Antibody Fv substitutions against a bacterial glyoxalase

The target is a bacterial glyoxalase, possibly a single domain of the full protein.

Target sequence: MPPDSAAPRRAPSARASTEFLGFEHVQIVIPDGEERRAREFYVDVLGFTEIVRPESLGGTGGGWFRNGAVQLHLGAARDFHPASKAHPAWIVPDLADLVARCETAGRTIESAVPLPGFERVHVYDPFGNRLELMERTA

The binder is an antibody Fv, starting from: VH: EVQLQQSGPDLVKPGASVKISCKTSGYINNGNNFHWVKQSHGKSLEWIGGIMRVGGFTSYNQKFKDKATMTVDKSSSTGYMELRSLTSEDSAVYYCTRLAETENGAYTIAYWGQGTLVTVSS VL: DIQMTQTTSSLSASLGDRVTITCSASQGDIYFLNWYQQKPDGTVKLLIYYIDKLQSGVPSRFSGSGSGTDYSLTISNLEPEDIATYYCQQTLQRPYTFGGGTKLEIK

Predicted starting complex, target first:
Amino acid sequence: MPPDSAAPRRAPSARASTEFLGFEHVQIVIPDGEERRAREFYVDVLGFTEIVRPESLGGTGGGWFRNGAVQLHLGAARDFHPASKAHPAWIVPDLADLVARCETAGRTIESAVPLPGFERVHVYDPFGNRLELMERTA
Amino acid sequence: EVQLQQSGPDLVKPGASVKISCKTSGYINNGNNFHWVKQSHGKSLEWIGGIMRVGGFTSYNQKFKDKATMTVDKSSSTGYMELRSLTSEDSAVYYCTRLAETENGAYTIAYWGQGTLVTVSS
Amino acid sequence: DIQMTQTTSSLSASLGDRVTITCSASQGDIYFLNWYQQKPDGTVKLLIYYIDKLQSGVPSRFSGSGSGTDYSLTISNLEPEDIATYYCQQTLQRPYTFGGGTKLEIK
């Protein structure tokens, strides 16, 4: 049987032209069984609200969360290890206040080299996942 | 190379204050962030706190929040730590340190000053 | 607070020996586990960061390992300049905490 010789293959466009419409969510991995410690940080410190995860997806670990237009998925893994550089960056309206809340919770926080137009820090969740928190400068 | 130069040793009386300086020469990619560490004679290292670039925010180990005050002079790349209401338990070597981000993205205490001996005489 | 414990406070070894220094944490997993060398003159130097990553300029005879609550620094071929006190440290959560130190001496 010859390959689909009766139907032409579609050639890709000569240059990429697709428009990405935004992030639907970001997923962060946590150690399996650590969902309570994760909620203490992502809900109580960072102010995310837990949302329903469809049961049709199966599994029982992790959770889904939202804060404003940001949707966060926590995925549980038994072989968890934090990435050393990979991280999401979130823009927040009051970085100094959020930094103070993270410090009060005992989170490791490090200042990064300034980025033009922003103030920013790296904050680490209880498991060593890096997060970048940023505020636009006037 | 980056070097952290601390002020010389101090002999002080109980109840007094001391201010230790730490001047950076060379380039560090995280601005004027300073951390301080205490080492009592024959004992381990204790993290006192750090001062962050963002908002001038300071983070203290609760053990030292009523003992130490950290400040930074950005124009001279100099950090300071003042110790107040000194007692014999404050006699120690005090290290100025600075974190750097490694090429793997880790923040580590890569730079240490030479240490400043503070002796509180009774 | 996360407590770091080095139960061996002093260790004697011969030149050329393989030396292992241990450190345990009050809670696991300490992904941001670091090792420092303090020379007798007080000079402090970072050796290993994030459990097993070798700091730039540190000889390859130094290595780190561990998981859960138990961590180790290994010197594969002891040299005279390795006479020092070795500290583990966690930077996963504030306050940052150090182990009690292990003083290494040559027999």

The site centers on target residues Gly106 to Val113, with the Val121 to Arg130 hairpin, the Phe80 to Lys85 loop and a helix bearing Val99 and Glu103. Binder residues are marked VH or VL, and unmarked residues are the target's. Numbering is sequential along each chain.

All structures and binding effects here are model predictions, and experiments might show otherwise. Each trial is compared with the template, the best design so far, and its substitutions are carried forward only if it becomes the new template.

The first trial changes VH asparagine 29 to glutamine, and computed binding is about the same. VH Asn29, in CDR-H1, rests against Val113, while the longer glutamine finds no steady partner. VH Arg53 loses its backbone hydrogen bond to Ser111 and VH Asn33 gains a hydrogen bond to Glu110, which may even out.

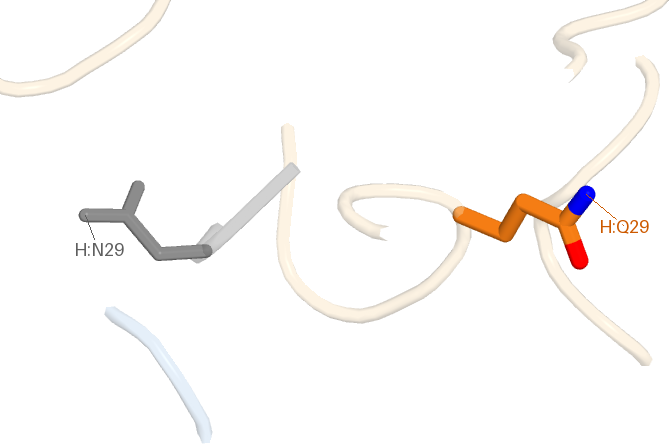
VH asparagine 29 to glutamine, with no target residue near enough to draw; close-ups show old side chains gray, new ones orange and the target blue. Here and below, any dashes link polar atoms that lie close in one sampled model; the text counts only contacts that most of the models share.

With VH asparagine 29 to serine and VH tyrosine 107 to arginine, the Fv is predicted to bind far more weakly. VH Tyr107, in CDR-H3, lies against Glu110 and hydrogen-bonds to His122. The variant cannot be placed reliably, so its contacts are unknown. A positive charge near Arg130 could be unfavorable, but neither substitution is tested alone.

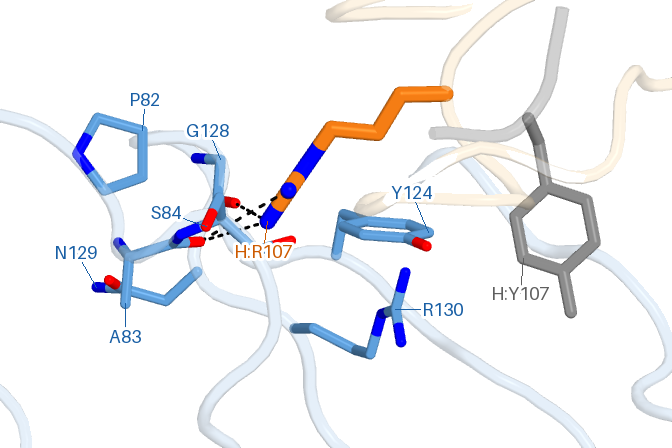
VH tyrosine 107 to arginine, with target Ser84, Tyr124 and Arg130.

Changing VH glycine 105 to arginine leaves computed binding essentially level. The glycine's backbone hydrogen bond to Arg130 disappears, and the arginine only grazes Ser84 and Arg130. That bond appears dispensable in this template.

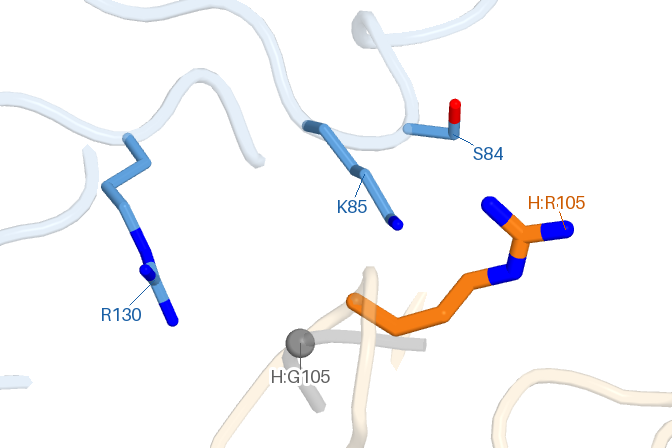
VH glycine 105 to arginine, with target Ser84, Lys85 and Arg130.

The next trial combines VH tyrosine 107 to leucine, VL phenylalanine 32 to tyrosine and VL tyrosine 96 to leucine, and computed binding goes down. Both leucines make only faint contact, giving up the tyrosines' hydrogen bonds to His122 and Glu110, respectively. VL Tyr32 keeps the ring contacts with Tyr124 and Gly128 and adds a hydrogen bond to the Gly128 backbone. The losses plausibly outweigh this gain and new bonds from VH Asn33.

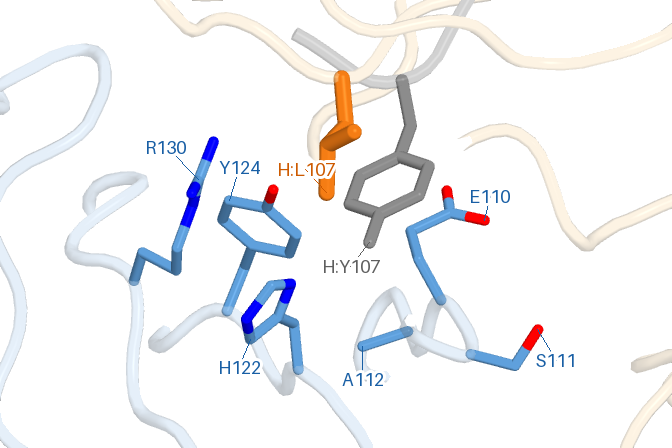
VH tyrosine 107 to leucine, with target Glu110, His122, Tyr124 and Arg130.

Together, VH glycine 105 to glutamine, VL glutamine 93 to asparagine and VL arginine 94 to aspartate send computed binding sharply down. In the template, these CDR-L3 residues hydrogen-bond along Gly106, Arg107 and Thr108. No dependable structure emerges for the variant. A shorter amide might fall short of Arg107, and aspartate might repel Glu103, but these are conjectures.

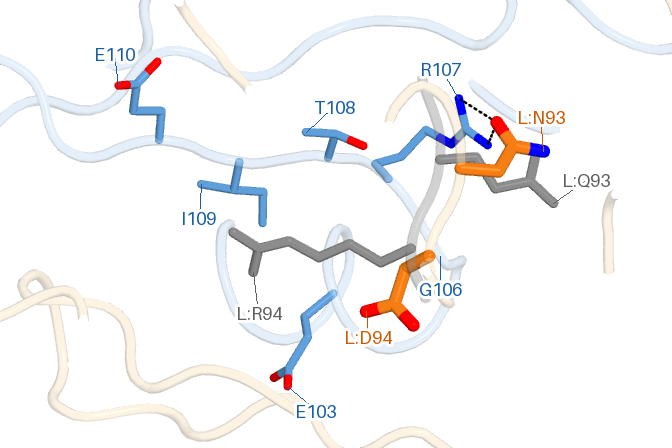
VL glutamine 93 to asparagine and VL arginine 94 to aspartate, with target Glu103 and Gly106 to Thr108.

Pairing VH tyrosine 107 to glutamate with VL tyrosine 50 to valine makes little difference to computed binding. The glutamate hydrogen-bonds to His122 and Tyr124 and lies against Arg130, but VH Glu101 loses its salt bridge to that arginine, so one acid may simply displace another. VL position 50 gives up only a marginal contact with Tyr124.

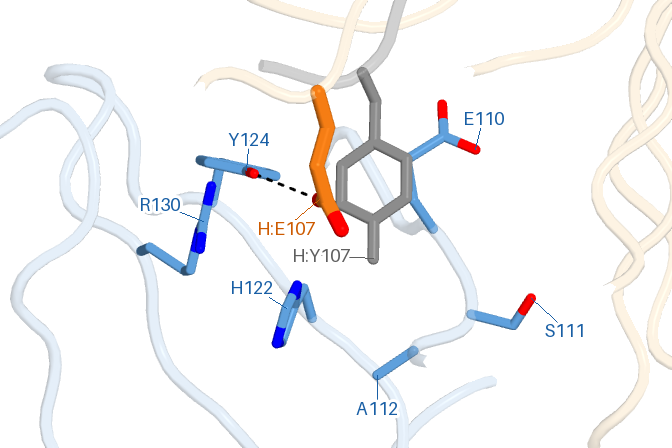
VH tyrosine 107 to glutamate, with target His122, Tyr124 and Arg130.

With VH tyrosine 107 to proline alone, the design is predicted to bind more tightly and becomes the template. Proline gives up the His122 hydrogen bond and settles against Thr108 and Tyr124. VH His35 now hydrogen-bonds to Glu110, and the VH Gly105 backbone to Tyr124. The compact ring restricts the backbone, which probably holds CDR-H3 in a shape that fits this surface.

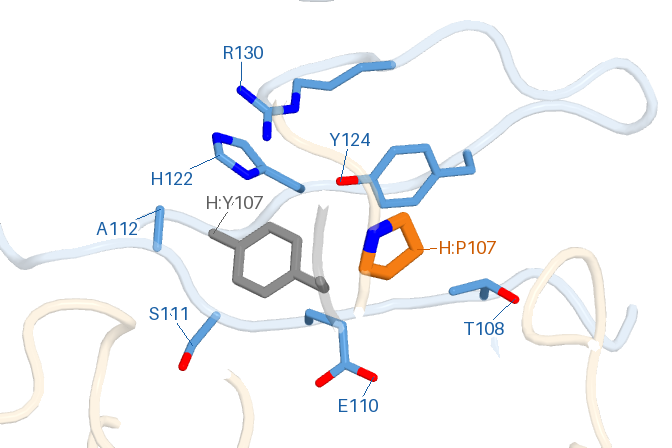
VH tyrosine 107 to proline, with target Thr108, Glu110, His122 and Tyr124.

Changing VL phenylalanine 32 to threonine lowers computed binding greatly. The phenyl ring, in CDR-L1, covers Tyr124 and Gly128, whereas threonine scarcely reaches Gly128. Neighboring VL Tyr31 also leaves Phe80, His81 and Pro82 for Pro31, Glu34 and Phe127. The ring seems both to fill space over the glycine and to position its own loop.

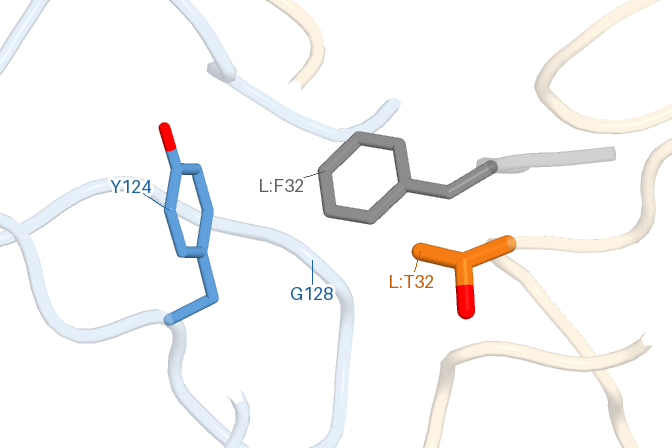
VL phenylalanine 32 to threonine, with target Tyr124 and Gly128.

The next trial makes VH asparagine 30 to threonine, VH leucine 99 to serine and VL arginine 94 to tyrosine; computed binding goes up, and this becomes the template. VH Ser99 replaces a nonpolar contact with a hydrogen bond to Glu110, a natural pairing for a carboxylate, while VH His35 loses its bond there. VL Tyr94 forfeits the arginine's salt bridge to Glu103, but lies along Glu103 and Gly106 to Thr108, keeps the Gly106 backbone bond and adds one to the Ile109 backbone. VH position 30 stays peripheral. No single substitution can be credited.

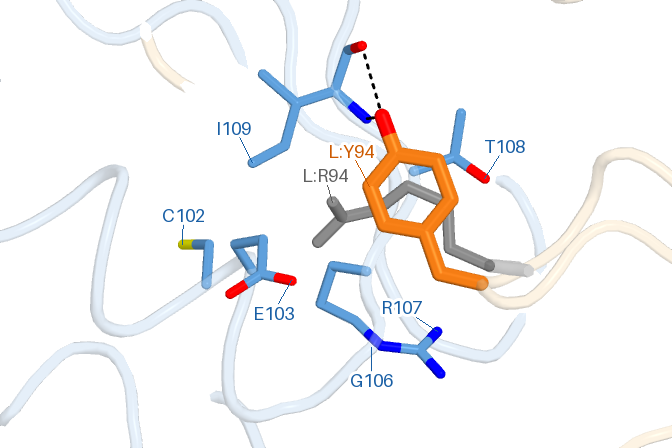
VL arginine 94 to tyrosine, with target Glu103 and Gly106 to Ile109.

After VH glutamate 103 to proline, computed binding holds steady. Both residues hydrogen-bond to Lys85 through their backbone, which suggests that the acidic side chain contributes little.

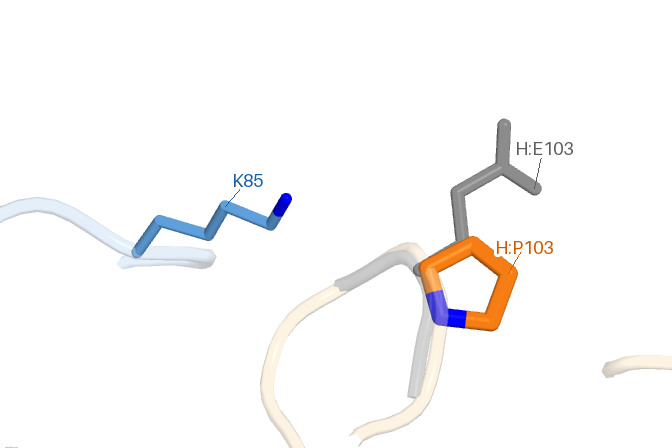
VH glutamate 103 to proline, with target Lys85.

With VL leucine 92 to asparagine, the Fv is predicted to bind more weakly. The backbone bond to Thr108 survives, but VH Asn104 loses its bonds to Ser84 and Lys85, and VL Tyr31 its bond to Phe80, despite new contacts elsewhere. Leucine may help support the surrounding loops, though its direct contacts do not explain the result.

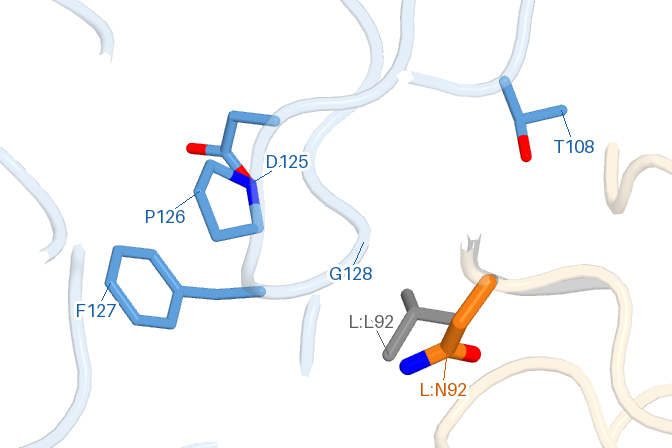
VL leucine 92 to asparagine, with target Thr108 and Asp125 to Gly128.

Changing VH proline 107 to alanine brings computed binding down. Proline touches Thr108, Glu110 and Tyr124 in this template, while alanine keeps only Glu110. The backbone bonds from VH Glu103 and VH Asn104 to Lys85 also go. Small size is apparently not enough, and the ring's surface and rigidity may both matter.

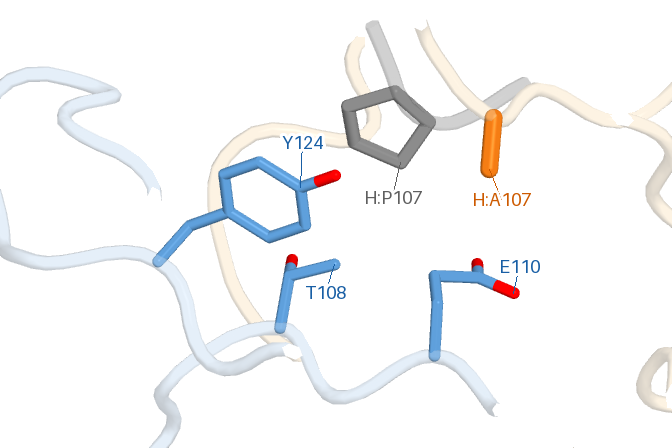
VH proline 107 to alanine, with target Thr108, Glu110 and Tyr124.

A design with VH phenylalanine 57 to tryptophan, VH serine 99 to threonine and VL tyrosine 31 to serine is predicted to bind more weakly. The tryptophan adds Ile109 to existing contacts with Val99 and Glu103, and the threonine keeps the Glu110 hydrogen bond. VL Ser31 retains Pro82 and bonds to the Phe127 backbone but loses Phe80 and His81. CDR-H3 also releases Ser84 and Lys85, and VL Asp29 sits near the like-charged Glu34. Losing the tyrosine is a plausible cause, although it is not isolated.

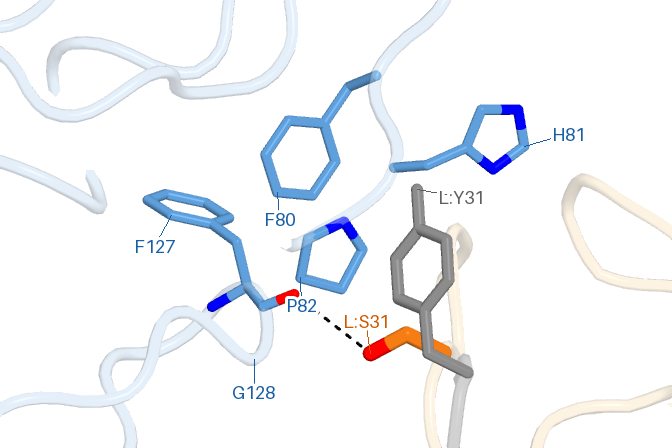
VL tyrosine 31 to serine, with target Phe80, His81, Pro82 and Phe127.

Combining VH valine 54 to leucine with VH asparagine 104 to tyrosine leaves computed binding roughly unchanged. The valine, in CDR-H2, only brushes the target in this template, while leucine reaches Leu95, Glu119 and Val121. VH Tyr104 rests on Ser84 without the asparagine's backbone bonds to Ser84 and Lys85. Better nonpolar contact may be offset by lost hydrogen bonds.

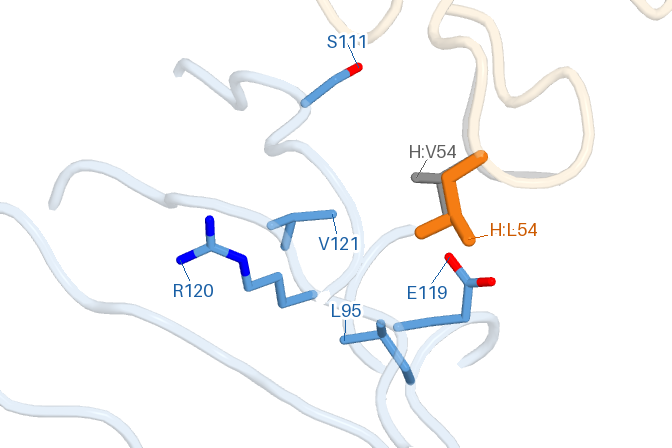
VH valine 54 to leucine, with target Leu95, Glu119 and Val121.

With VH glycine 55 to phenylalanine and VH alanine 100 to glutamate, computed binding goes up, giving a new template. The glycine has no steady contact, whereas the phenyl ring covers Leu95, Ala96, Glu119 and Val121, a largely nonpolar patch. VH position 100 has no steady contact before or after, but adjacent VH Glu101 gains contact with Glu110 and a hydrogen bond to His122. VH Asn104 loses its bonds to Ser84 and Lys85. Burying the patch is the likeliest explanation, though the glutamate could help indirectly.

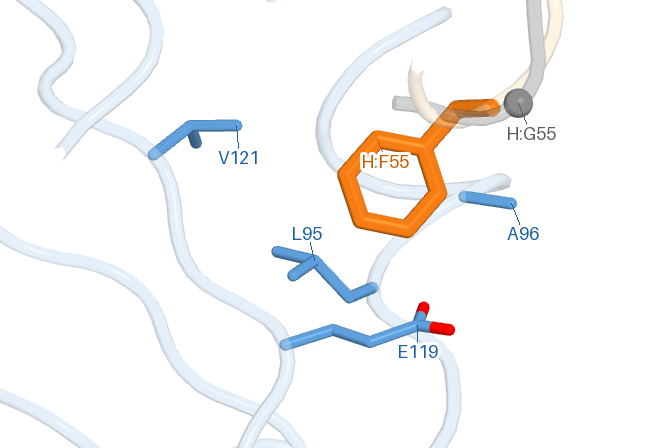
VH glycine 55 to phenylalanine, with target Leu95, Ala96, Glu119 and Val121.

This last template is the best design overall and is predicted to bind far more tightly than the start, with a confidently modelled interface. It carries VH Thr30, Phe55, Ser99, Glu100 and Pro107, together with VL Tyr94.

Final design: VH: EVQLQQSGPDLVKPGASVKISCKTSGYINTGNNFHWVKQSHGKSLEWIGGIMRVFGFTSYNQKFKDKATMTVDKSSSTGYMELRSLTSEDSAVYYCTRSEETENGAPTIAYWGQGTLVTVSS VL: DIQMTQTTSSLSASLGDRVTITCSASQGDIYFLNWYQQKPDGTVKLLIYYIDKLQSGVPSRFSGSGSGTDYSLTISNLEPEDIATYYCQQTLQYPYTFGGGTKLEIK

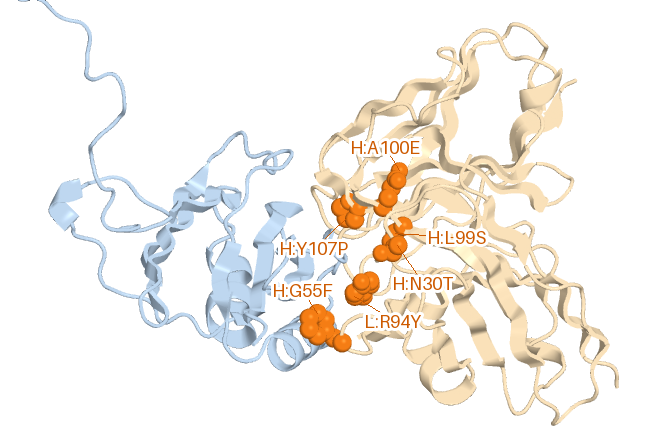
The final complex, with the target pale blue, the binder pale orange and side chains that differ from the start as orange spheres.

The predictions favor proline at VH 107, against Thr108 and Tyr124, and an aromatic ring at VL 32, over Tyr124 and Gly128. Single substitutions support both, as they do leucine over asparagine at VL 92. Combined trials support phenylalanine at VH 55 on the Leu95 and Val121 patch, serine at VH 99 facing Glu110, tyrosine at VL 94 along Gly106 to Ile109, and tyrosine at VL 31 by Phe80 to Pro82. The modelled interface also rests on VH Phe57 against Val99, VH Glu101 pairing with Arg130, and CDR-L3 backbone bonds to Thr108. The predictions argue against shrinking the CDR-L1 aromatics or trading VH Pro107 for alanine. Less certainly, they disfavor arginine at VH 107, leucine at VL 96, and asparagine at VL 93 with aspartate at VL 94.